Side-chain recognition on a mannose-6-phosphate isomerase domain

An arginine stood out at this site, a long, positively charged side chain among the phenylalanines, leucines and isoleucines of a set of β-strands. It belonged to the target, a mannose-6-phosphate isomerase type II C-terminal domain-containing protein, against which a 64-residue minibinder laid two helices. All structures and binding effects described here were predicted by computation, not measured in a laboratory.

Target sequence: MEGLANYVKEDRPWGGFERFTLNEPTTVKIVSVKAGEAISLQTHANRDEFWRVLEGSGTITIDGGDFQAKAGDNYFGKRGMTHRVMGGEEGLRLLEIAFGAFDEQDITRLEDRYGRI

Starting binder sequence: MEGLTEGELILAFYIEMMRIAKEHGFTQEEYIDLLKEMTKVLDDNGPEKALFALAELVKKLDAQ

The arginine, target Arg52, met binder Tyr14 from the first helix and binder Leu42 and Asp43 from the second. Elsewhere the first helix lay against target Phe20, Ile30 and Leu54, and the second against target Phe50 and Phe99. Each trial compared a single edit with the parent sequence, meaning the best design up to that point.

The first trial, L11F, replaced a first-helix leucine that rested on target Phe20 and Ile30. The edit was predicted to weaken binding greatly and was dropped. The variant could not be placed on the target with confidence, so its contacts were unknown. A rigid, flat ring may have been a poor match for the space that leucine occupied.

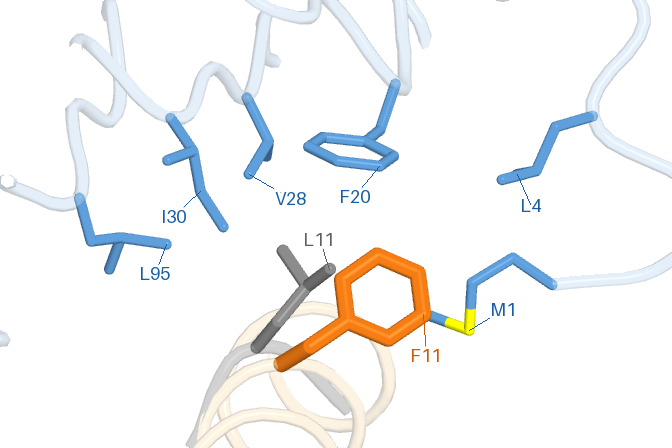
L11F laid onto the parent's pose near target Phe20, Val28, Ile30 and Leu95, with the old side chain in gray, the new one in orange and target residues in blue. Each close-up shows one of several predicted models, with close polar atoms joined by dashes; the description keeps to bonds found in a majority of the models.

A12L enlarged the next binder residue, an alanine with no consistent target contact. Predicted binding stayed about the same, and the parent sequence kept its alanine. Leucine found no lasting partner either, so its added nonpolar surface probably went unused.

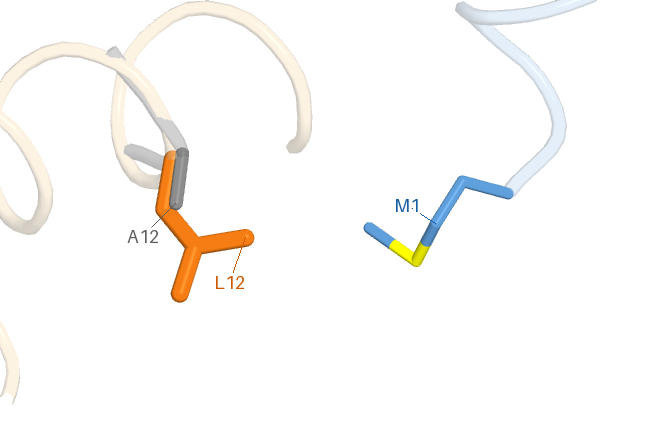
A12L, shown with target Met1.

In the second helix, T39N changed a threonine that only grazed target Phe50, Arg52 and Asn74. This was predicted to weaken binding, and threonine stayed. No reliable model of the complex emerged. The more polar amide may have been unwelcome beside Phe50, but threonine's light contacts offered no firm explanation.

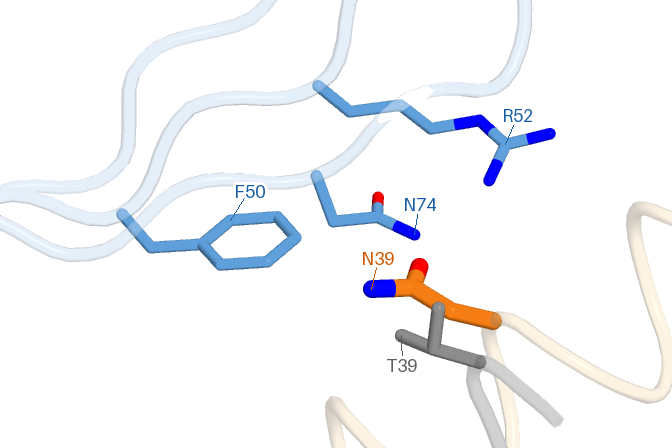
T39N beside target Phe50, Arg52 and Asn74.

G7E put an acidic side chain early in the first helix, where glycine had made no steady contact. It was predicted to strengthen binding greatly and entered the parent sequence. Binder Glu7 lay against target Ile30 and Leu54 and formed a salt bridge with target Arg93. These gains apparently outweighed the nearby negative charge of target Glu55, and replacing a flexible glycine may also have steadied the helix.

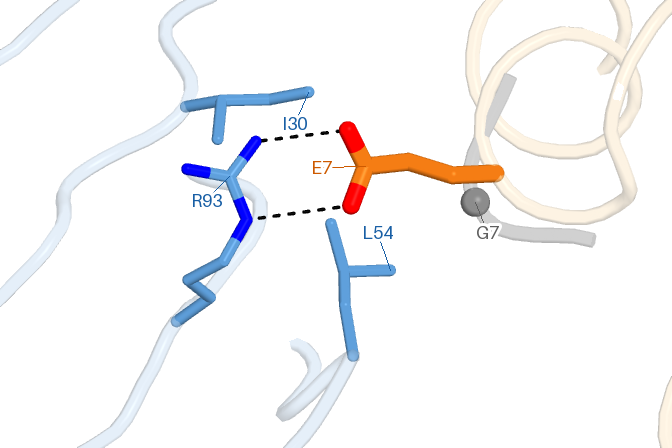
G7E with target Ile30, Leu54 and Arg93.

Y14M removed the ring of a first-helix tyrosine that touched target Phe50, Arg52, Leu95 and Ile97. The prediction was for much weaker binding, and tyrosine was retained. The variant had no dependable bound arrangement. A plausible reading was that a narrow, flexible methionine could not replace a broad ring able to meet both hydrophobic side chains and an arginine.

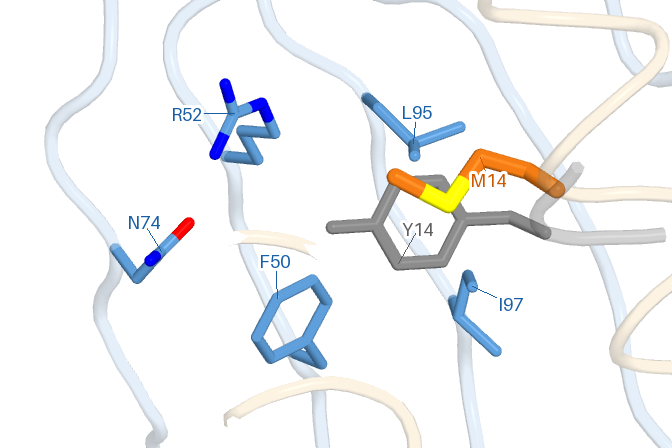
Y14M among target Phe50, Arg52, Asn74, Leu95 and Ile97.

K36F exchanged a second-helix lysine, which had no regular partner on the target, for phenylalanine. The edit was predicted to strengthen binding and was carried forward. The new ring settled against target Phe50 and Phe76, while binder Ile15 lost contact with target Val28. Covering the two target rings with a nonpolar side chain was the likely source of the gain.

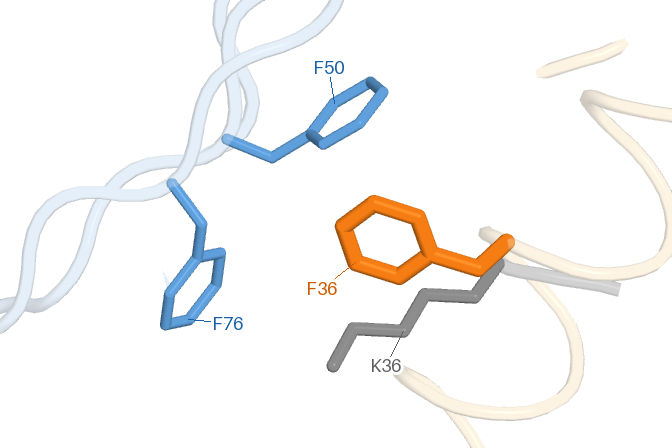
K36F next to target Phe50 and Phe76.

Farther along that helix, D43F put phenylalanine in place of the aspartate that formed a salt bridge with target Arg52. Binding was predicted to weaken sharply, so aspartate remained. The variant's position on the target was uncertain, but phenylalanine could not have supplied the negative charge, and losing that pairing probably contributed.

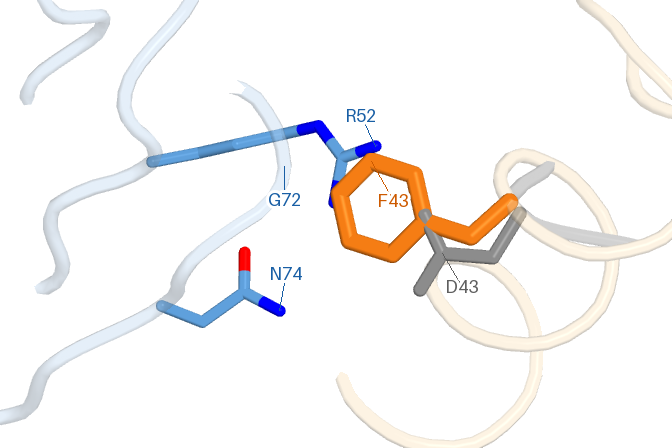
D43F laid onto the parent's pose, with target Arg52, Gly72 and Asn74.

I15L moved the branch point of a first-helix side chain that, in this parent, touched target Met1. The edit was predicted to leave binding essentially unchanged and was not adopted. Leucine contacted target Val28 instead, which suggested a trade between nonpolar contacts of similar worth.

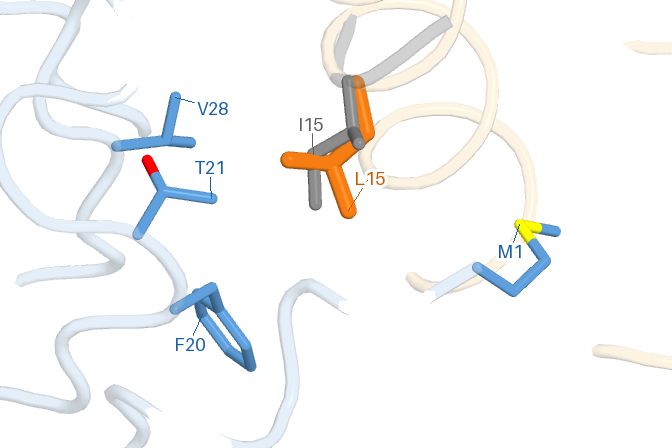
I15L with target Met1, Phe20, Thr21 and Val28.

L11I made the reverse swap at binder Leu11, then in contact with target Met1, Phe20 and Ile30. It was predicted to weaken binding and was set aside. Isoleucine still reached Phe20 and Ile30 but not Met1. Binder Glu7 also lost its contact with target Ile30, although binder Ile15 regained target Val28. Branching closer to the backbone seemed to disturb the local fit even with volume unchanged.

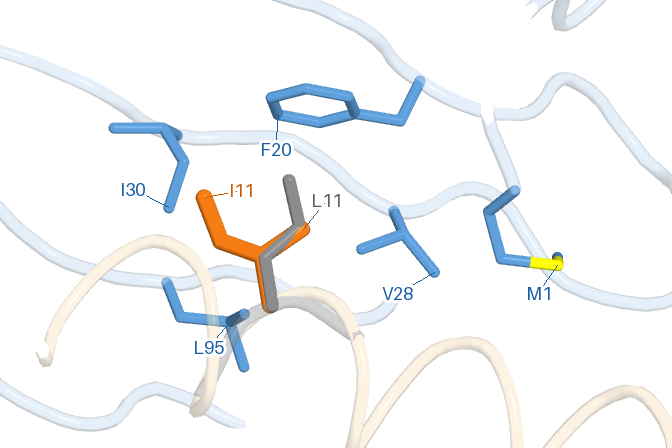
L11I among target Met1, Phe20, Val28, Ile30 and Leu95.

L11A cut the same leucine back to a methyl group, removing the carbons that reached toward target Met1, Phe20 and Ile30. This edit was predicted to weaken binding severely, and leucine again stayed. No trustworthy placement was obtained. Alanine was presumably too short to cover the hydrophobic patch.

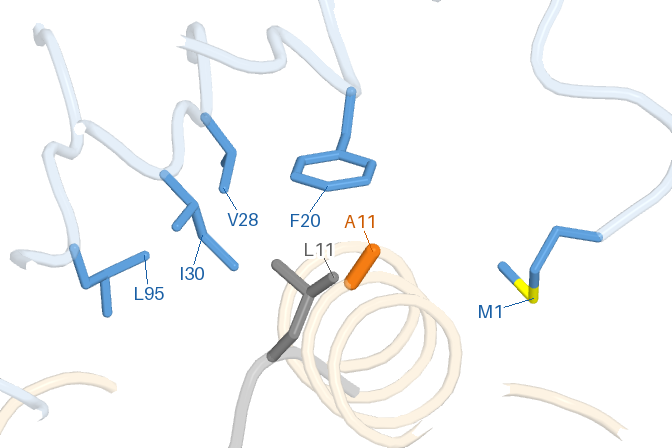
L11A with target Met1, Phe20, Val28, Ile30 and Leu95.

L42I altered the second-helix leucine that leaned on target Arg52. A large weakening of binding was predicted, and the edit was discarded. Isoleucine only brushed the arginine, and the hydrogen bond from binder Tyr31 to target Thr26 disappeared. With its bulk nearer the backbone, isoleucine probably covered the arginine less well and may have shifted how the helix sat.

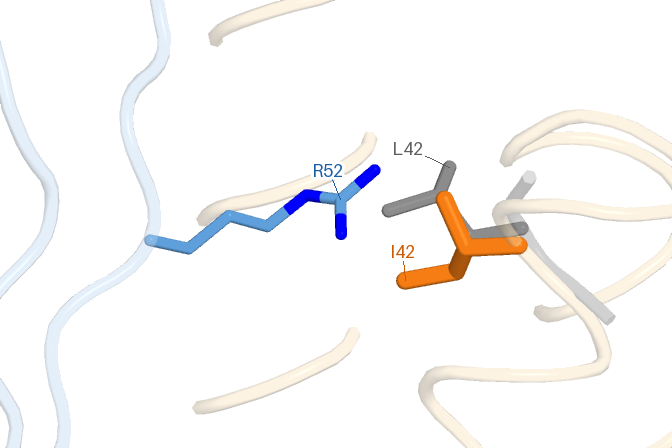
L42I beside target Arg52.

E7K reversed the charge of binder Glu7, which touched target Ile30 and Leu54 and paired with Arg93 while lying close to Glu55. The reversal was predicted to weaken binding greatly, and glutamate was kept. Lysine held on to Leu54 and made its own salt bridge with Glu55, but it lost Ile30 and brought positive charge near Arg93. Each residue thus had an attractive and a repulsive neighbor on the target. The difference suggested that pairing with Arg93 while lying across Ile30 was the more valuable arrangement.

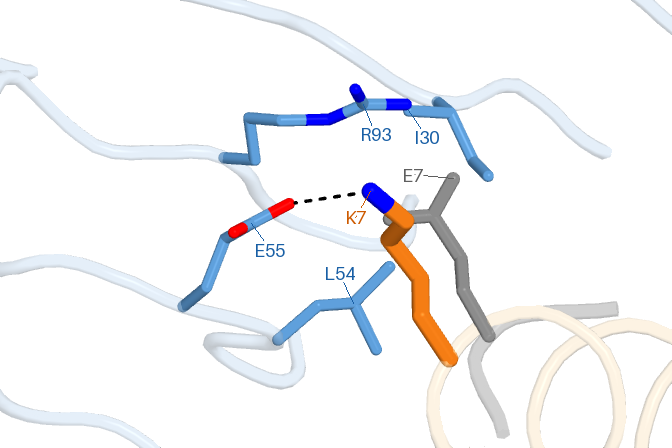
E7K with target Ile30, Leu54, Glu55 and Arg93.

L35F introduced a ring where a second-helix leucine met target Phe50 and Phe99. Binding was predicted to remain much as before, and the parent sequence stood. Phenylalanine kept both contacts and added target Ile97, and gains elsewhere included a hydrogen bond from binder Asp43 to target Asn74. However, binder Tyr14 lost its contacts with target Phe50 and Arg52, as did binder Gln28 with target Phe99. The larger residue appeared to win contacts at its neighbors' expense.

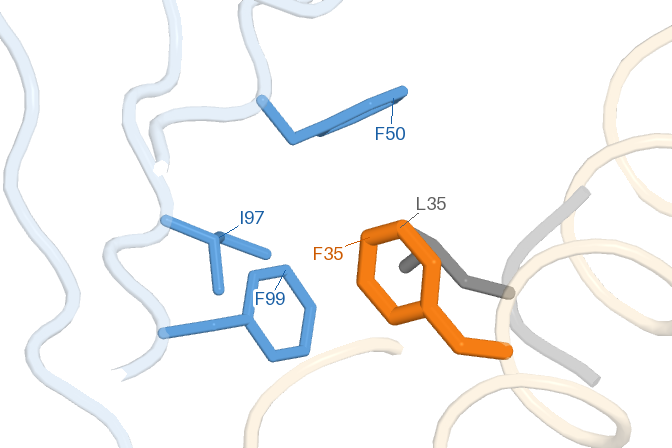
L35F near target Phe50, Ile97 and Phe99.

L42A shortened the binder leucine lying against target Arg52. The edit was predicted to weaken binding markedly and was not kept. Alanine made no persistent contact with the target, and a new contact between binder Leu35 and target Ile97 evidently did not compensate. As with isoleucine, the likely cause was inadequate reach toward the arginine.

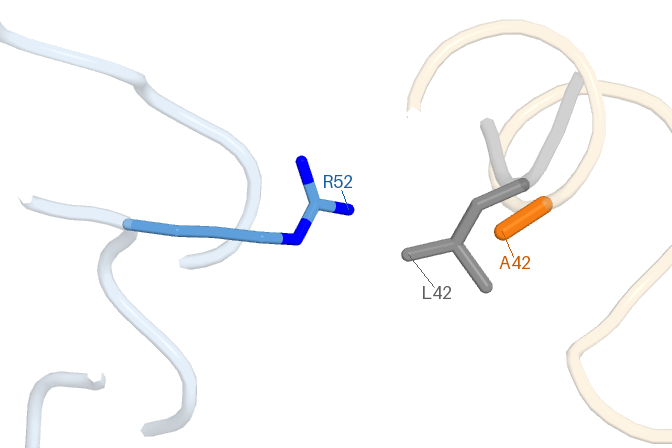
L42A with target Arg52.

L35T placed a smaller, partly polar residue where binder Leu35 touched target Phe50 and Phe99. It was predicted to strengthen binding and joined the parent sequence. Threonine preserved both contacts while its surroundings adjusted: binder Thr39 came to rest on target Phe50, binder Tyr31 reached target Pro25, and binder Met18 gave up target Thr21, Glu24 and Pro25 for Ile97. Since extra bulk here had brought no net gain, a compact side chain may have let neighboring residues settle more favorably, though no single new contact could be credited.

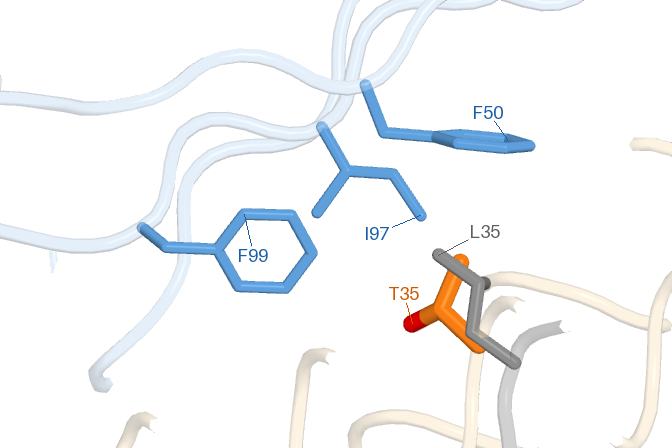
L35T near target Phe50, Ile97 and Phe99.

L11W substituted tryptophan for the binder leucine on target Phe20 and Ile30. Weaker binding was predicted, and leucine was retained. Tryptophan touched the same two residues, but binder Met18 returned from target Ile97 to Thr21, Glu24 and Pro25, and binder Tyr31 lost Pro25. Accommodating the ring may have unsettled the wider interface. The smaller phenylalanine had suffered more, albeit in an earlier parent, so shape seemed a better explanation than size alone.

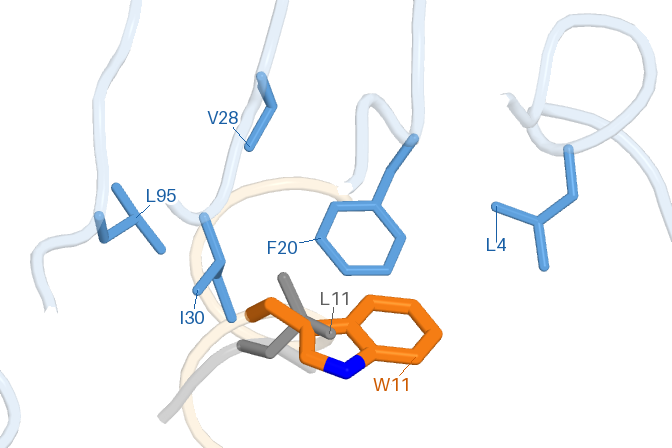
L11W among target Leu4, Phe20, Val28, Ile30 and Leu95.

L42M put an unbranched side chain in place of the binder leucine resting on target Arg52. It was predicted to have little effect on binding, and the parent sequence was left as it was. Methionine maintained the arginine contact. Binder Met18 moved from target Thr26 and Ile97 to Thr21, Glu24 and Pro25, and binder Tyr31 lost Pro25, so such shifts were not necessarily costly in themselves. Methionine probably served because it had the reach that isoleucine and alanine lacked.

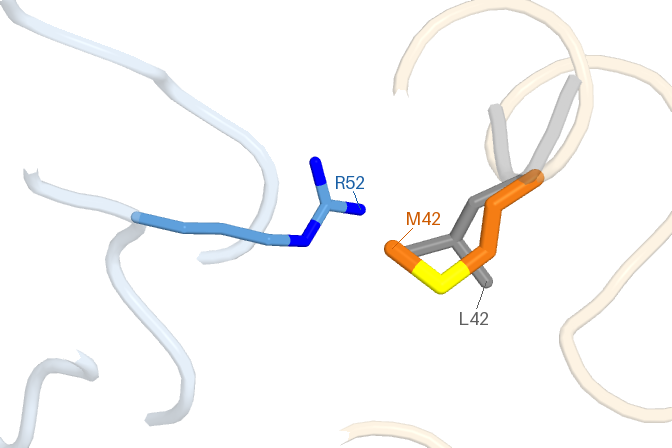
L42M alongside target Arg52.

The best design overall combined G7E, K36F and L35T. It was predicted to bind far more strongly than the starting binder, and its interface was modelled with confidence.

Final binder sequence: MEGLTEEELILAFYIEMMRIAKEHGFTQEEYIDLTFEMTKVLDDNGPEKALFALAELVKKLDAQ

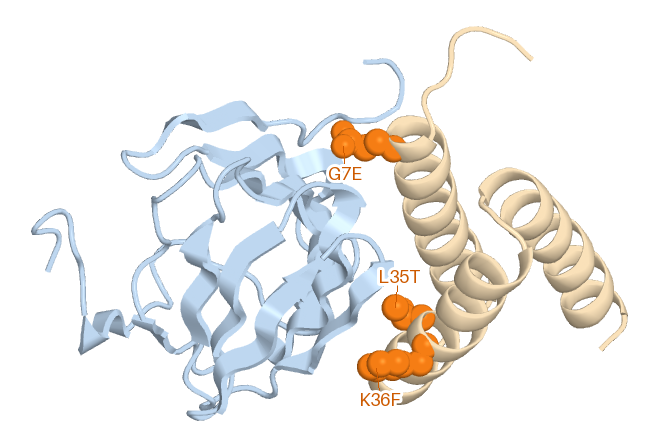
The whole final complex, with the target in pale blue, the binder in pale orange and the side chains changed by G7E, L35T and K36F as orange spheres.

On the binder's first helix, the predictions favored glutamate at position 7, long enough to cross target Ile30 and Leu54 and charged to pair with Arg93. They favored leucine at position 11 over every alternative tried against target Phe20 and Ile30, and the broad ring of tyrosine at position 14 against target Phe50, Arg52, Leu95 and Ile97.

On the second helix, they favored a compact threonine at position 35 and phenylalanine at 36 to cover the target's aromatic patch of Phe50, Phe76 and Phe99, with threonine retained at 39. Target Arg52 was best served by both nonpolar contact and charge pairing, from leucine or methionine at binder position 42 and aspartate at 43.

Leucine at binder position 12 or 15 and phenylalanine at 35 offered no predicted advantage. The changes to avoid, according to the predictions, were a positive charge at 7, a shortened, β-branched or aromatic residue at 11, loss of the ring at 14, asparagine at 39, a side chain at 42 that fell short of the target's arginine, and a nonpolar ring in place of the acid at 43.